Mutating a minibinder against a helix-turn-helix transcriptional regulator

A methionine, set among leucines, valines and threonines, marked the binding site on the target, a helix-turn-helix transcriptional regulator from Enterobacterales. Lysines and a loop carrying glutamates accompanied this largely nonpolar helical patch. All structures and outcomes described here were computed rather than measured, and remain unverified predictions.

Target sequence: MKISEKLRAIRKAEGLTQKKFCELSGLALSSLKNYEGGHKEPGLQIVKQVVNTPLFKKYTLWIMTDEIAPESGQISPVVAHSGPEETTSSHSGRKTG

Starting minibinder, 83 residues: MDSDEEFEVLKDILRLLRRQIAKGAPSESAVKAFLRQVKKAIKKLLKKFGDAERKEELLEFLRDFEAEIEEIIEKKEKKKKEE

Predicted starting complex, target first:
Amino acid sequence: MKISEKLRAIRKAEGLTQKKFCELSGLALSSLKNYEGGHKEPGLQIVKQVVNTPLFKKYTLWIMTDEIAPESGQISPVVAHSGPEETTSSHSGRKTG
Amino acid sequence: MDSDEEFEVLKDILRLLRRQIAKGAPSESAVKAFLRQVKKAIKKLLKKFGDAERKEELLEFLRDFEAEIEEIIEKKEKKKKEE
Repeated sequence: MKISEKLRAIRKAEGLTQKKFCELSGLALSSLKNYEGGHKEPGLQIVKQVVNTPLFKKYTLWIMTDEIAPESGQISPVVAHSGPEETTSSHSGRKTG
Repeated sequence: MDSDEEFEVLKDILRLLRRQIAKGAPSESAVKAFLRQVKKAIKKLLKKFGDAERKEELLEFLRDFEAEIEEIIEKKEKKKKEE
């Protein structure tokens, strides 16, 4: 999974808008829109900024490795729909991103 | 181009993870799983570094990081027994 996709998954798991996610993490909204839109991949500086946010620290291992360690308090986001995105229809009538 | 900055940022992320693991009072197996995943992350970054010297630095940091985590667990075990 790409880092951009992981950031989106974390945001959705916490029930946040893009704007609120940026307010908490300190990211620029335009940057997050570019990441989630597939126009740019975040580097480690962006990862550090996100995981320095108290609400998102628990995702640090998962962002870095795709793995979790729940016994150590490192988890992944809970996905309401297992598998792709938020719908079961292919890429659906909504645009990706 | 910005390899030195990425290396420093990676080190900061790993230090943050170390502190979180220490707070959680983890089992030995959880620590080993965590370290295994940290190694995977560092190996991915090694592919991005174009400089062998930076690769060696990253590997050395990983060894030190492993030793530090193991010492934290040993310390917690000793304090538990003293109580």

On the binder's first helix, Val9, Ile13 and Leu17 lay across a target surface that included Leu44, Val47, Leu61 and that methionine, Met64. The binder's connecting loop and second helix reached target Leu61, Thr65, Glu67, Glu71 and Ser72. Each variant was made from, and compared with, the best design so far, called the incumbent.

The model indicated that E6I weakened the interface with the target. Binder Glu6, early in the first helix, had only grazed target Leu44, and the isoleucine variant could not be placed reliably. So light a contact did not explain the loss, although a polar side chain may have suited this edge of the site better.

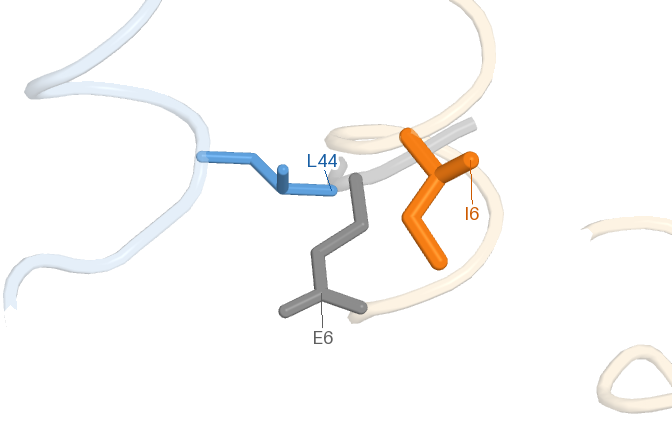
Mutation E6I beside target Leu44, with the old side chain in gray, the new one in orange and the target's residues in blue. Throughout, dashed lines are the polar contacts of just the one model drawn; the description keeps to bonds found in a majority of the models.

According to the structural model, K40H left binding to the target unaffected. Neither lysine nor histidine at this second-helix position kept a lasting contact with the target, which probably made the change in length and charge unimportant. The starting design remained the incumbent.

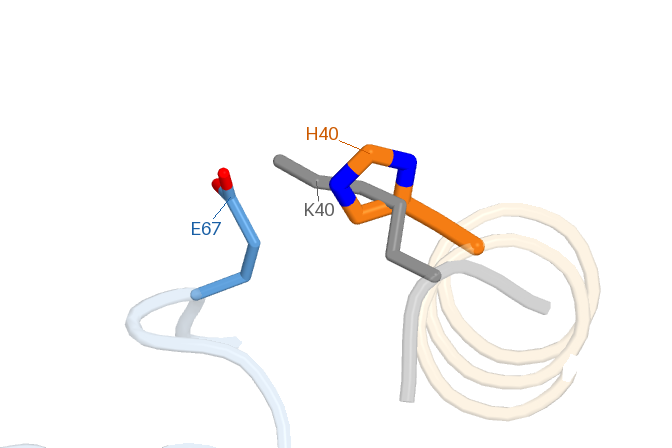
Mutation K40H, shown with target Glu67.

With E5R, the design likely ranked below the incumbent as a binder. Binder Glu5 had just brushed target Gln45 from the first helix, and the arginine variant had no dependable binding geometry. Reversing the charge near the target helix bearing Lys48 may have been unfavorable, but no contact demonstrated this.

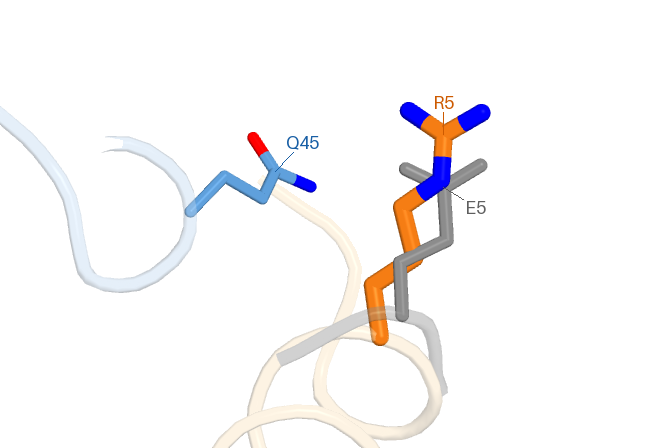
Mutation E5R, shown with target Gln45.

The model predicted a weaker interface for I13T/L45A. Binder Ile13 had rested against target Val47, Lys48 and Met64, whereas binder Leu45, in the second helix, had no regular target partner. No trustworthy complex emerged. Threonine may have been too small and polar for that patch, or alanine may have loosened the binder's own fold; the pair could not separate these effects.

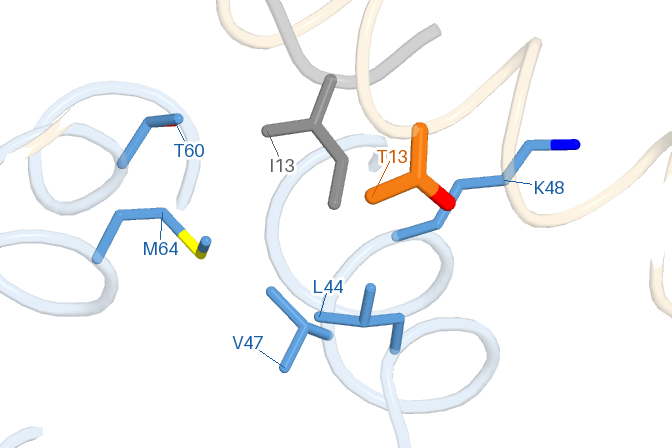
Mutation I13T among target Leu44, Val47, Lys48, Thr60 and Met64.

In the structural model, V9A/A41L increased binding to the target. Binder Ala9 still met target Leu44, Gln45 and Lys48, as valine had. On the second helix, Leu41 settled against target Met64 and Thr65, which alanine had scarcely reached. Binder Glu6 gained contact with target Gly43 and a hydrogen bond to the backbone of target Leu44, a residue that binder Ile13 now also touched. Plausibly the smaller residue let the first helix sit closer while the larger one filled a nonpolar gap, though neither was tested alone. Both mutations were carried forward.

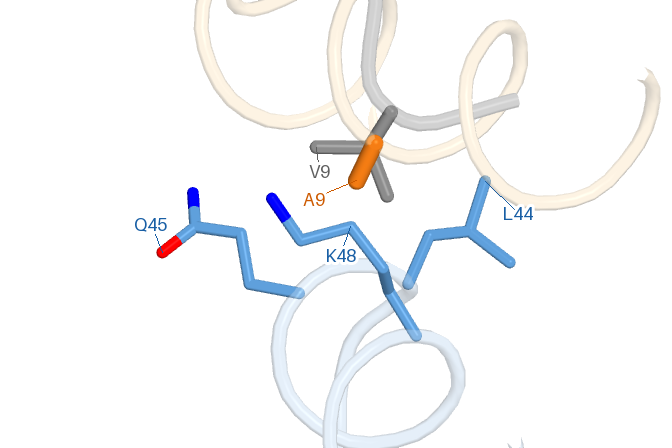
Mutation V9A with target Leu44, Gln45 and Lys48.

The D12A variant likely ranked alongside the incumbent as a binder. Binder Asp12, in the first helix, had formed a salt bridge with target Lys48. Alanine gave up the bridge but still touched the lysine, and the backbone of binder Glu5 gained a hydrogen bond to target Gln45. Surface salt bridges compete with water, so this one may have contributed little. Asp12 stayed.

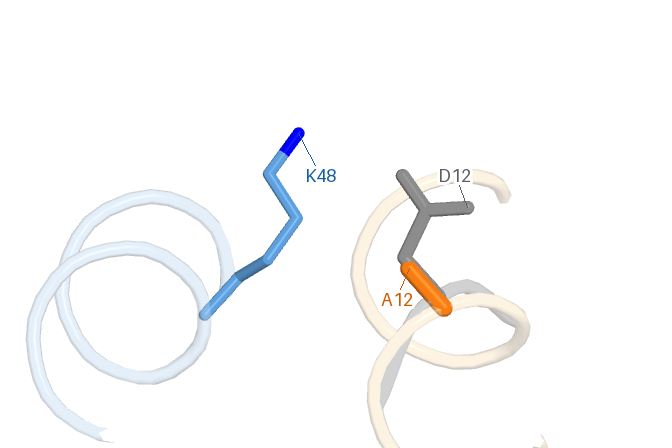
Mutation D12A beside target Lys48.

By the model's account, E5L left the interface intact. In the incumbent, binder Glu5 lay against target Gln45 and hydrogen-bonded to it; leucine kept the contact without the bond. The negative charge thus seemed dispensable, suggesting that the earlier arginine had brought a liability of its own. The mutation was not kept.

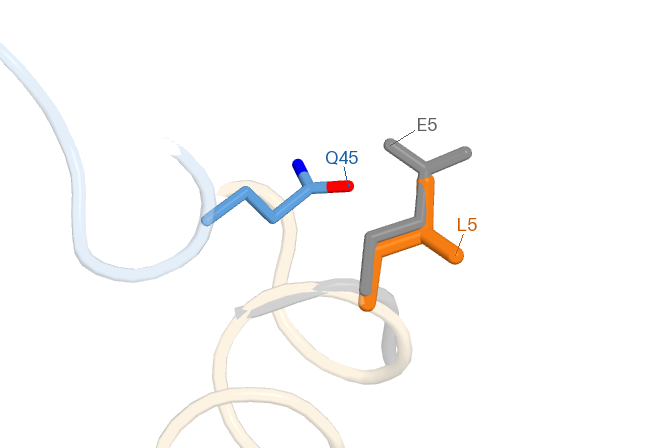
Mutation E5L beside target Gln45.

According to the structural model, L17K sharply decreased binding. Binder Leu17 had covered target Thr60 and Leu61 from the first helix, and with lysine no convincing placement was found. Burying a charge against this largely nonpolar surface would cost lysine its hydration, a likely reason for so large a loss.

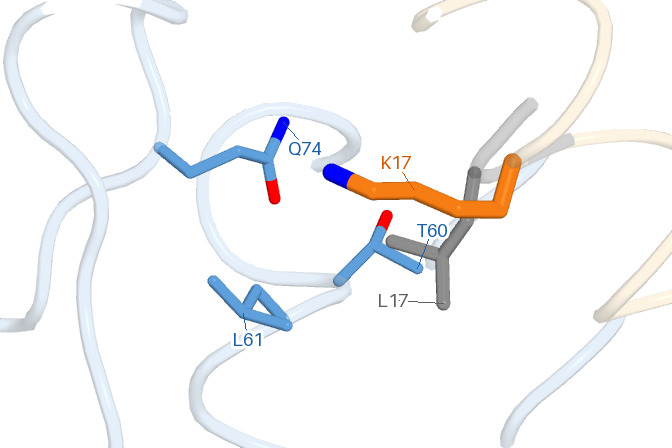
Mutation L17K with target Thr60, Leu61 and Gln74.

With S29K/A30T, the design was expected to bind about as well as the incumbent. At the start of the binder's second helix, position 29 held no persistent target contact as either serine or lysine. Binder Thr30 preserved alanine's contact with target Glu71 and added a hydrogen bond to it, perhaps merely replacing one to water. Neither mutation was adopted.

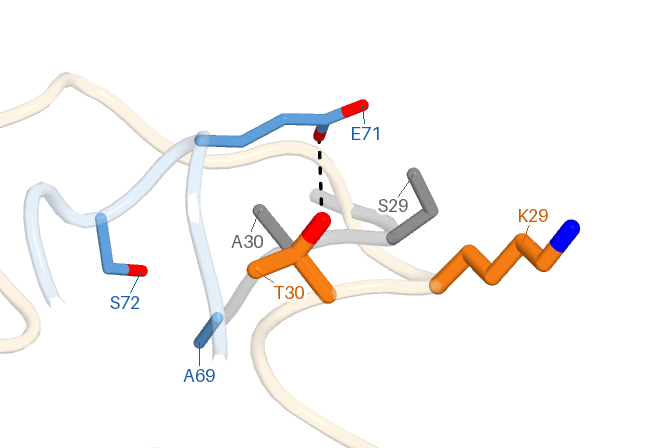
Mutations S29K/A30T with target Ala69, Glu71 and Ser72.

The model indicated that I13A greatly weakened the interface. Binder Ile13 had been nestled among target Leu44, Val47, Lys48 and Met64, and the alanine variant could not be positioned with any certainty. A lone methyl group probably left this hydrophobic hollow unfilled, which also made threonine a credible contributor to the earlier I13T/L45A result.

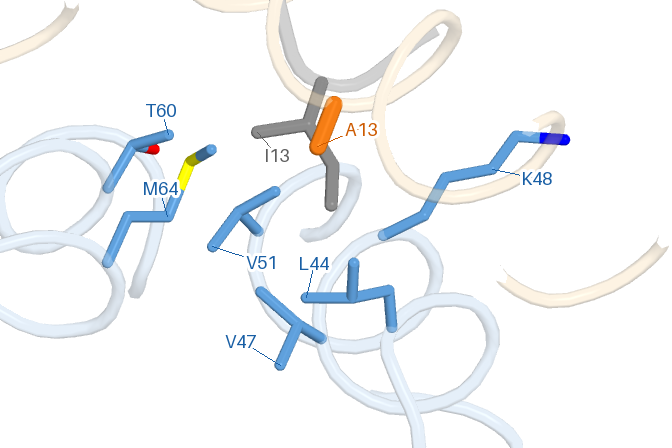
Mutation I13A among target Leu44, Val47, Lys48, Val51, Thr60 and Met64.

In the structural model, A9I/A30I decreased binding. Binder Ile9 retained target Leu44, Gln45 and Lys48 as partners. Binder Ile30 reached target Ser72 as well as Glu71, and binder Ile21 also picked up that serine. However, binder Glu6 lost target Gly43 and its bond to the Leu44 backbone, and binder Ile13 lost target Leu44. These were the contacts gained with V9A/A41L, so bulk at position 9 may have propped the helix away, although A30I could have shared the cost.

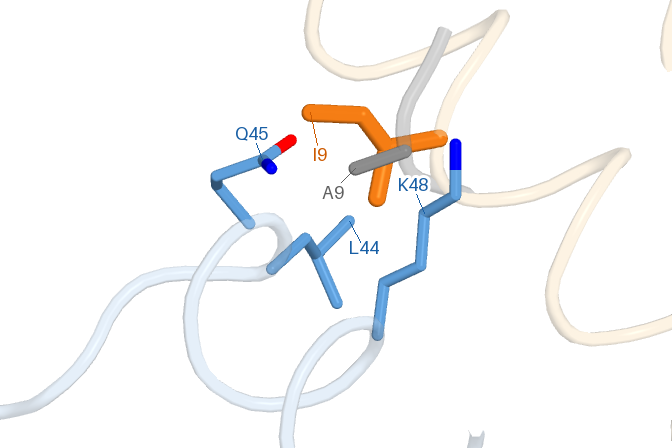
Mutation A9I with target Leu44, Gln45 and Lys48.

With I13V/L17F, the design likely ranked far below the incumbent as a binder. No reliable complex was obtained. Valine removed a carbon from the side chain facing target Val47 and Met64, while phenylalanine put a rigid ring where leucine had fitted target Thr60 and Leu61. Either could have been responsible, but since both were nonpolar, shape appeared to matter as well as hydrophobicity.

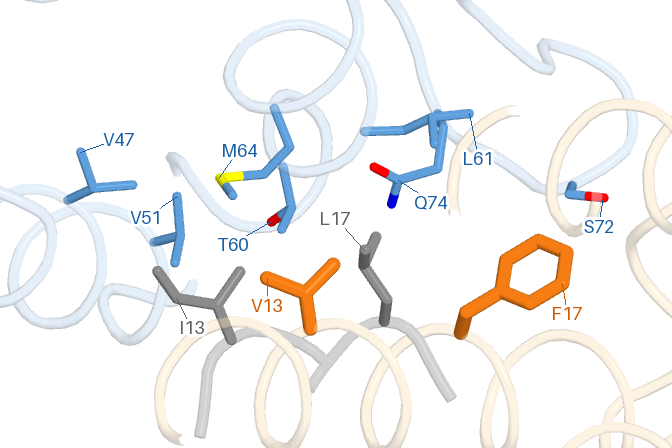
Mutations I13V/L17F, with the variant laid onto the earlier design's pose, among target Val47, Val51, Thr60, Leu61, Met64, Ser72 and Gln74.

The model predicted an interface of about the same strength for D12N/P26R. Binder Asn12 stayed against target Lys48, trading the salt bridge for a hydrogen bond to target Asn52. In the binder's loop, proline had skimmed target Glu71 and Ser72, and arginine skimmed only Glu71. The backbone of binder Glu5 gained a hydrogen bond to target Gln45, while binder Ile13 slipped off target Leu44. The salt bridge again looked optional, and the incumbent was unchanged.

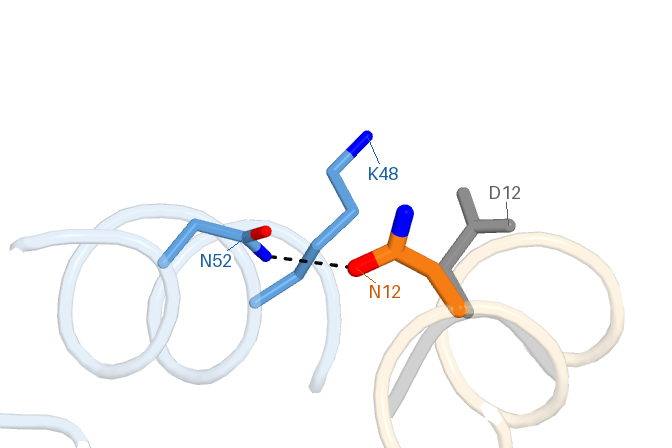
Mutation D12N with target Lys48 and Asn52.

According to the structural model, A9V/L16P reduced binding. Binder Leu16 had spanned target Val51, Asn52, Lys57 and Thr60; proline held none of them, and the binder shifted. Binder Val9 kept alanine's partners, but binder Glu6 and Ile13 lost the same contacts as with A9I/A30I. New contacts did not compensate: binder Leu17 met target Gln74, binder Gln20 hydrogen-bonded to the backbone of target Ser72, and the backbone of binder Ser27 bonded to target Glu71. Proline, lacking an amide hydrogen, probably distorted the first helix, and valine may have added crowding.

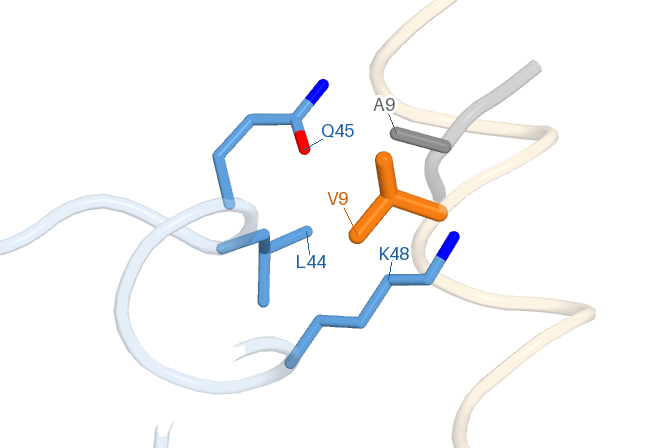
Mutation A9V with target Leu44, Gln45 and Lys48, the old binder laid onto the new pose.

With A33Y, the design likely ranked above the incumbent as a binder. Binder Ala33, in the second helix, had made no sustained contact with the target. Tyrosine lay against target Glu67 and hydrogen-bonded to it, and the backbone of binder Ser27 gained a hydrogen bond to target Glu71. The ring apparently supplied the reach to bring a hydroxyl donor to this acidic loop. The variant became the incumbent.

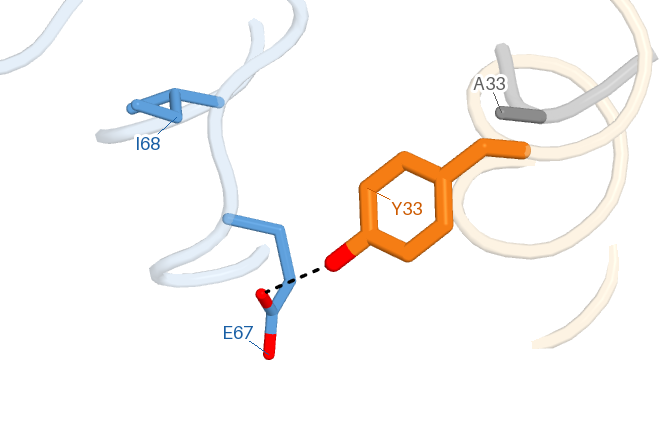
Mutation A33Y with target Glu67 and Ile68.

By the model's account, A25L/K40R weakened the interface. Neither binder position, 25 in the loop or 40 in the second helix, engaged the target consistently before or after. Binder Met1 gained contact with target Leu44, and the backbone of binder Ile21 lost a hydrogen bond to target Ser72. An altered loop shape was possible, but the contacts gave no clear explanation.

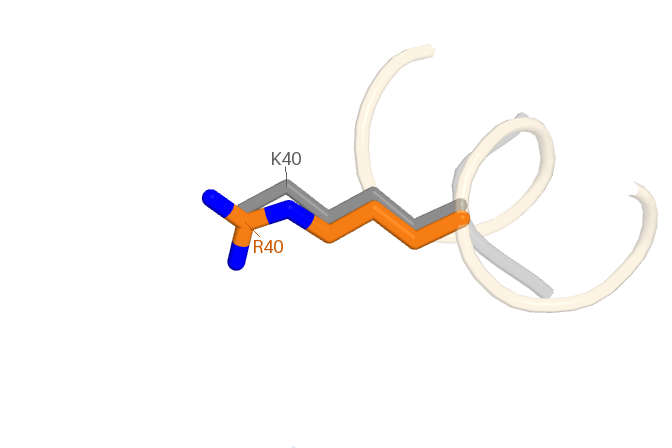
Mutation K40R, the old binder laid onto the new pose, with no target residue close enough to be drawn.

In the structural model, I21M/Q37V increased binding. Binder Met21, at the end of the first helix, kept isoleucine's backbone hydrogen bond to target Ser72. On the second helix, Gln37 had leaned only on target Glu67 in the incumbent, whereas Val37 also met target Leu61 and Thr65. Binder Phe34 lost contact with target Gln74. A compact nonpolar side chain plausibly suited the leucine and the threonine methyl group better than an amide did, though valine's share was not isolated. Both mutations were carried forward.

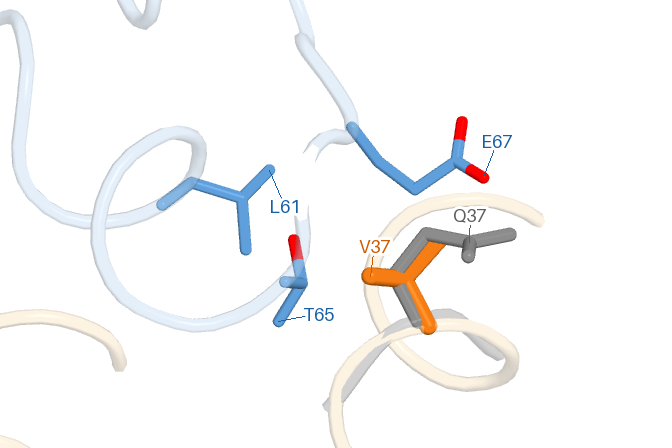
Mutation Q37V with target Leu61, Thr65 and Glu67.

The best design overall carried V9A/I21M/A33Y/Q37V/A41L. It was predicted to bind far better than the starting design, and its interface was modelled with confidence.

Final sequence: MDSDEEFEALKDILRLLRRQMAKGAPSESAVKYFLRVVKKLIKKLLKKFGDAERKEELLEFLRDFEAEIEEIIEKKEKKKKEE

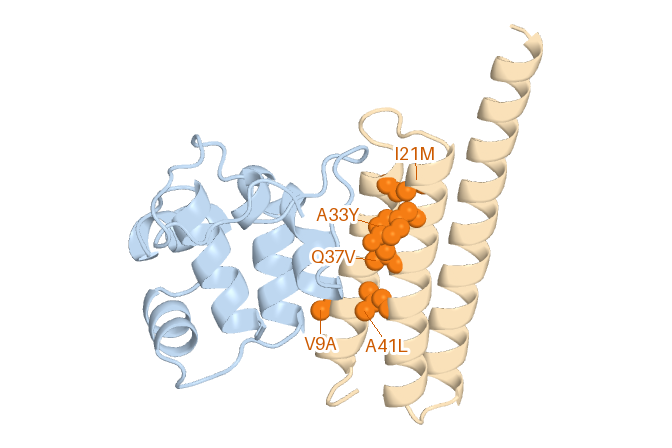
The whole final complex, with the target in pale blue, the binder in pale orange and the side chains that differ from the start as orange spheres.

The predictions favored a binder centered on closely fitting aliphatic side chains in its first helix: Ile13 against target Leu44, Val47, Lys48 and Met64, and Leu17 against target Thr60 and Leu61. Beside them, binder Leu16 covered target Val51, Lys57 and Thr60. A small residue at binder position 9, introduced together with a leucine at 41 that reached target Met64 and Thr65, was also preferred. In that arrangement binder Glu6 hydrogen-bonded to the target backbone at Leu44 and, in the final design, Gln45.

On the binder's second helix, the predictions favored a long hydrogen-bond donor, Tyr33, facing target Glu67, and a compact nonpolar Val37, tested only together with Met21, facing target Leu61 and Thr65. Binder positions 12, 26 and 29 tolerated the mutations tried, and an extra hydrogen bond did not always help. The modelled results argued most strongly against shrinking position 13 to alanine, charging position 17 or reshaping the two together. They also disfavored arginine at 5 and isoleucine at 6 and, on the less direct evidence of paired mutations, branched bulk at 9, proline at 16 and the combination A25L/K40R.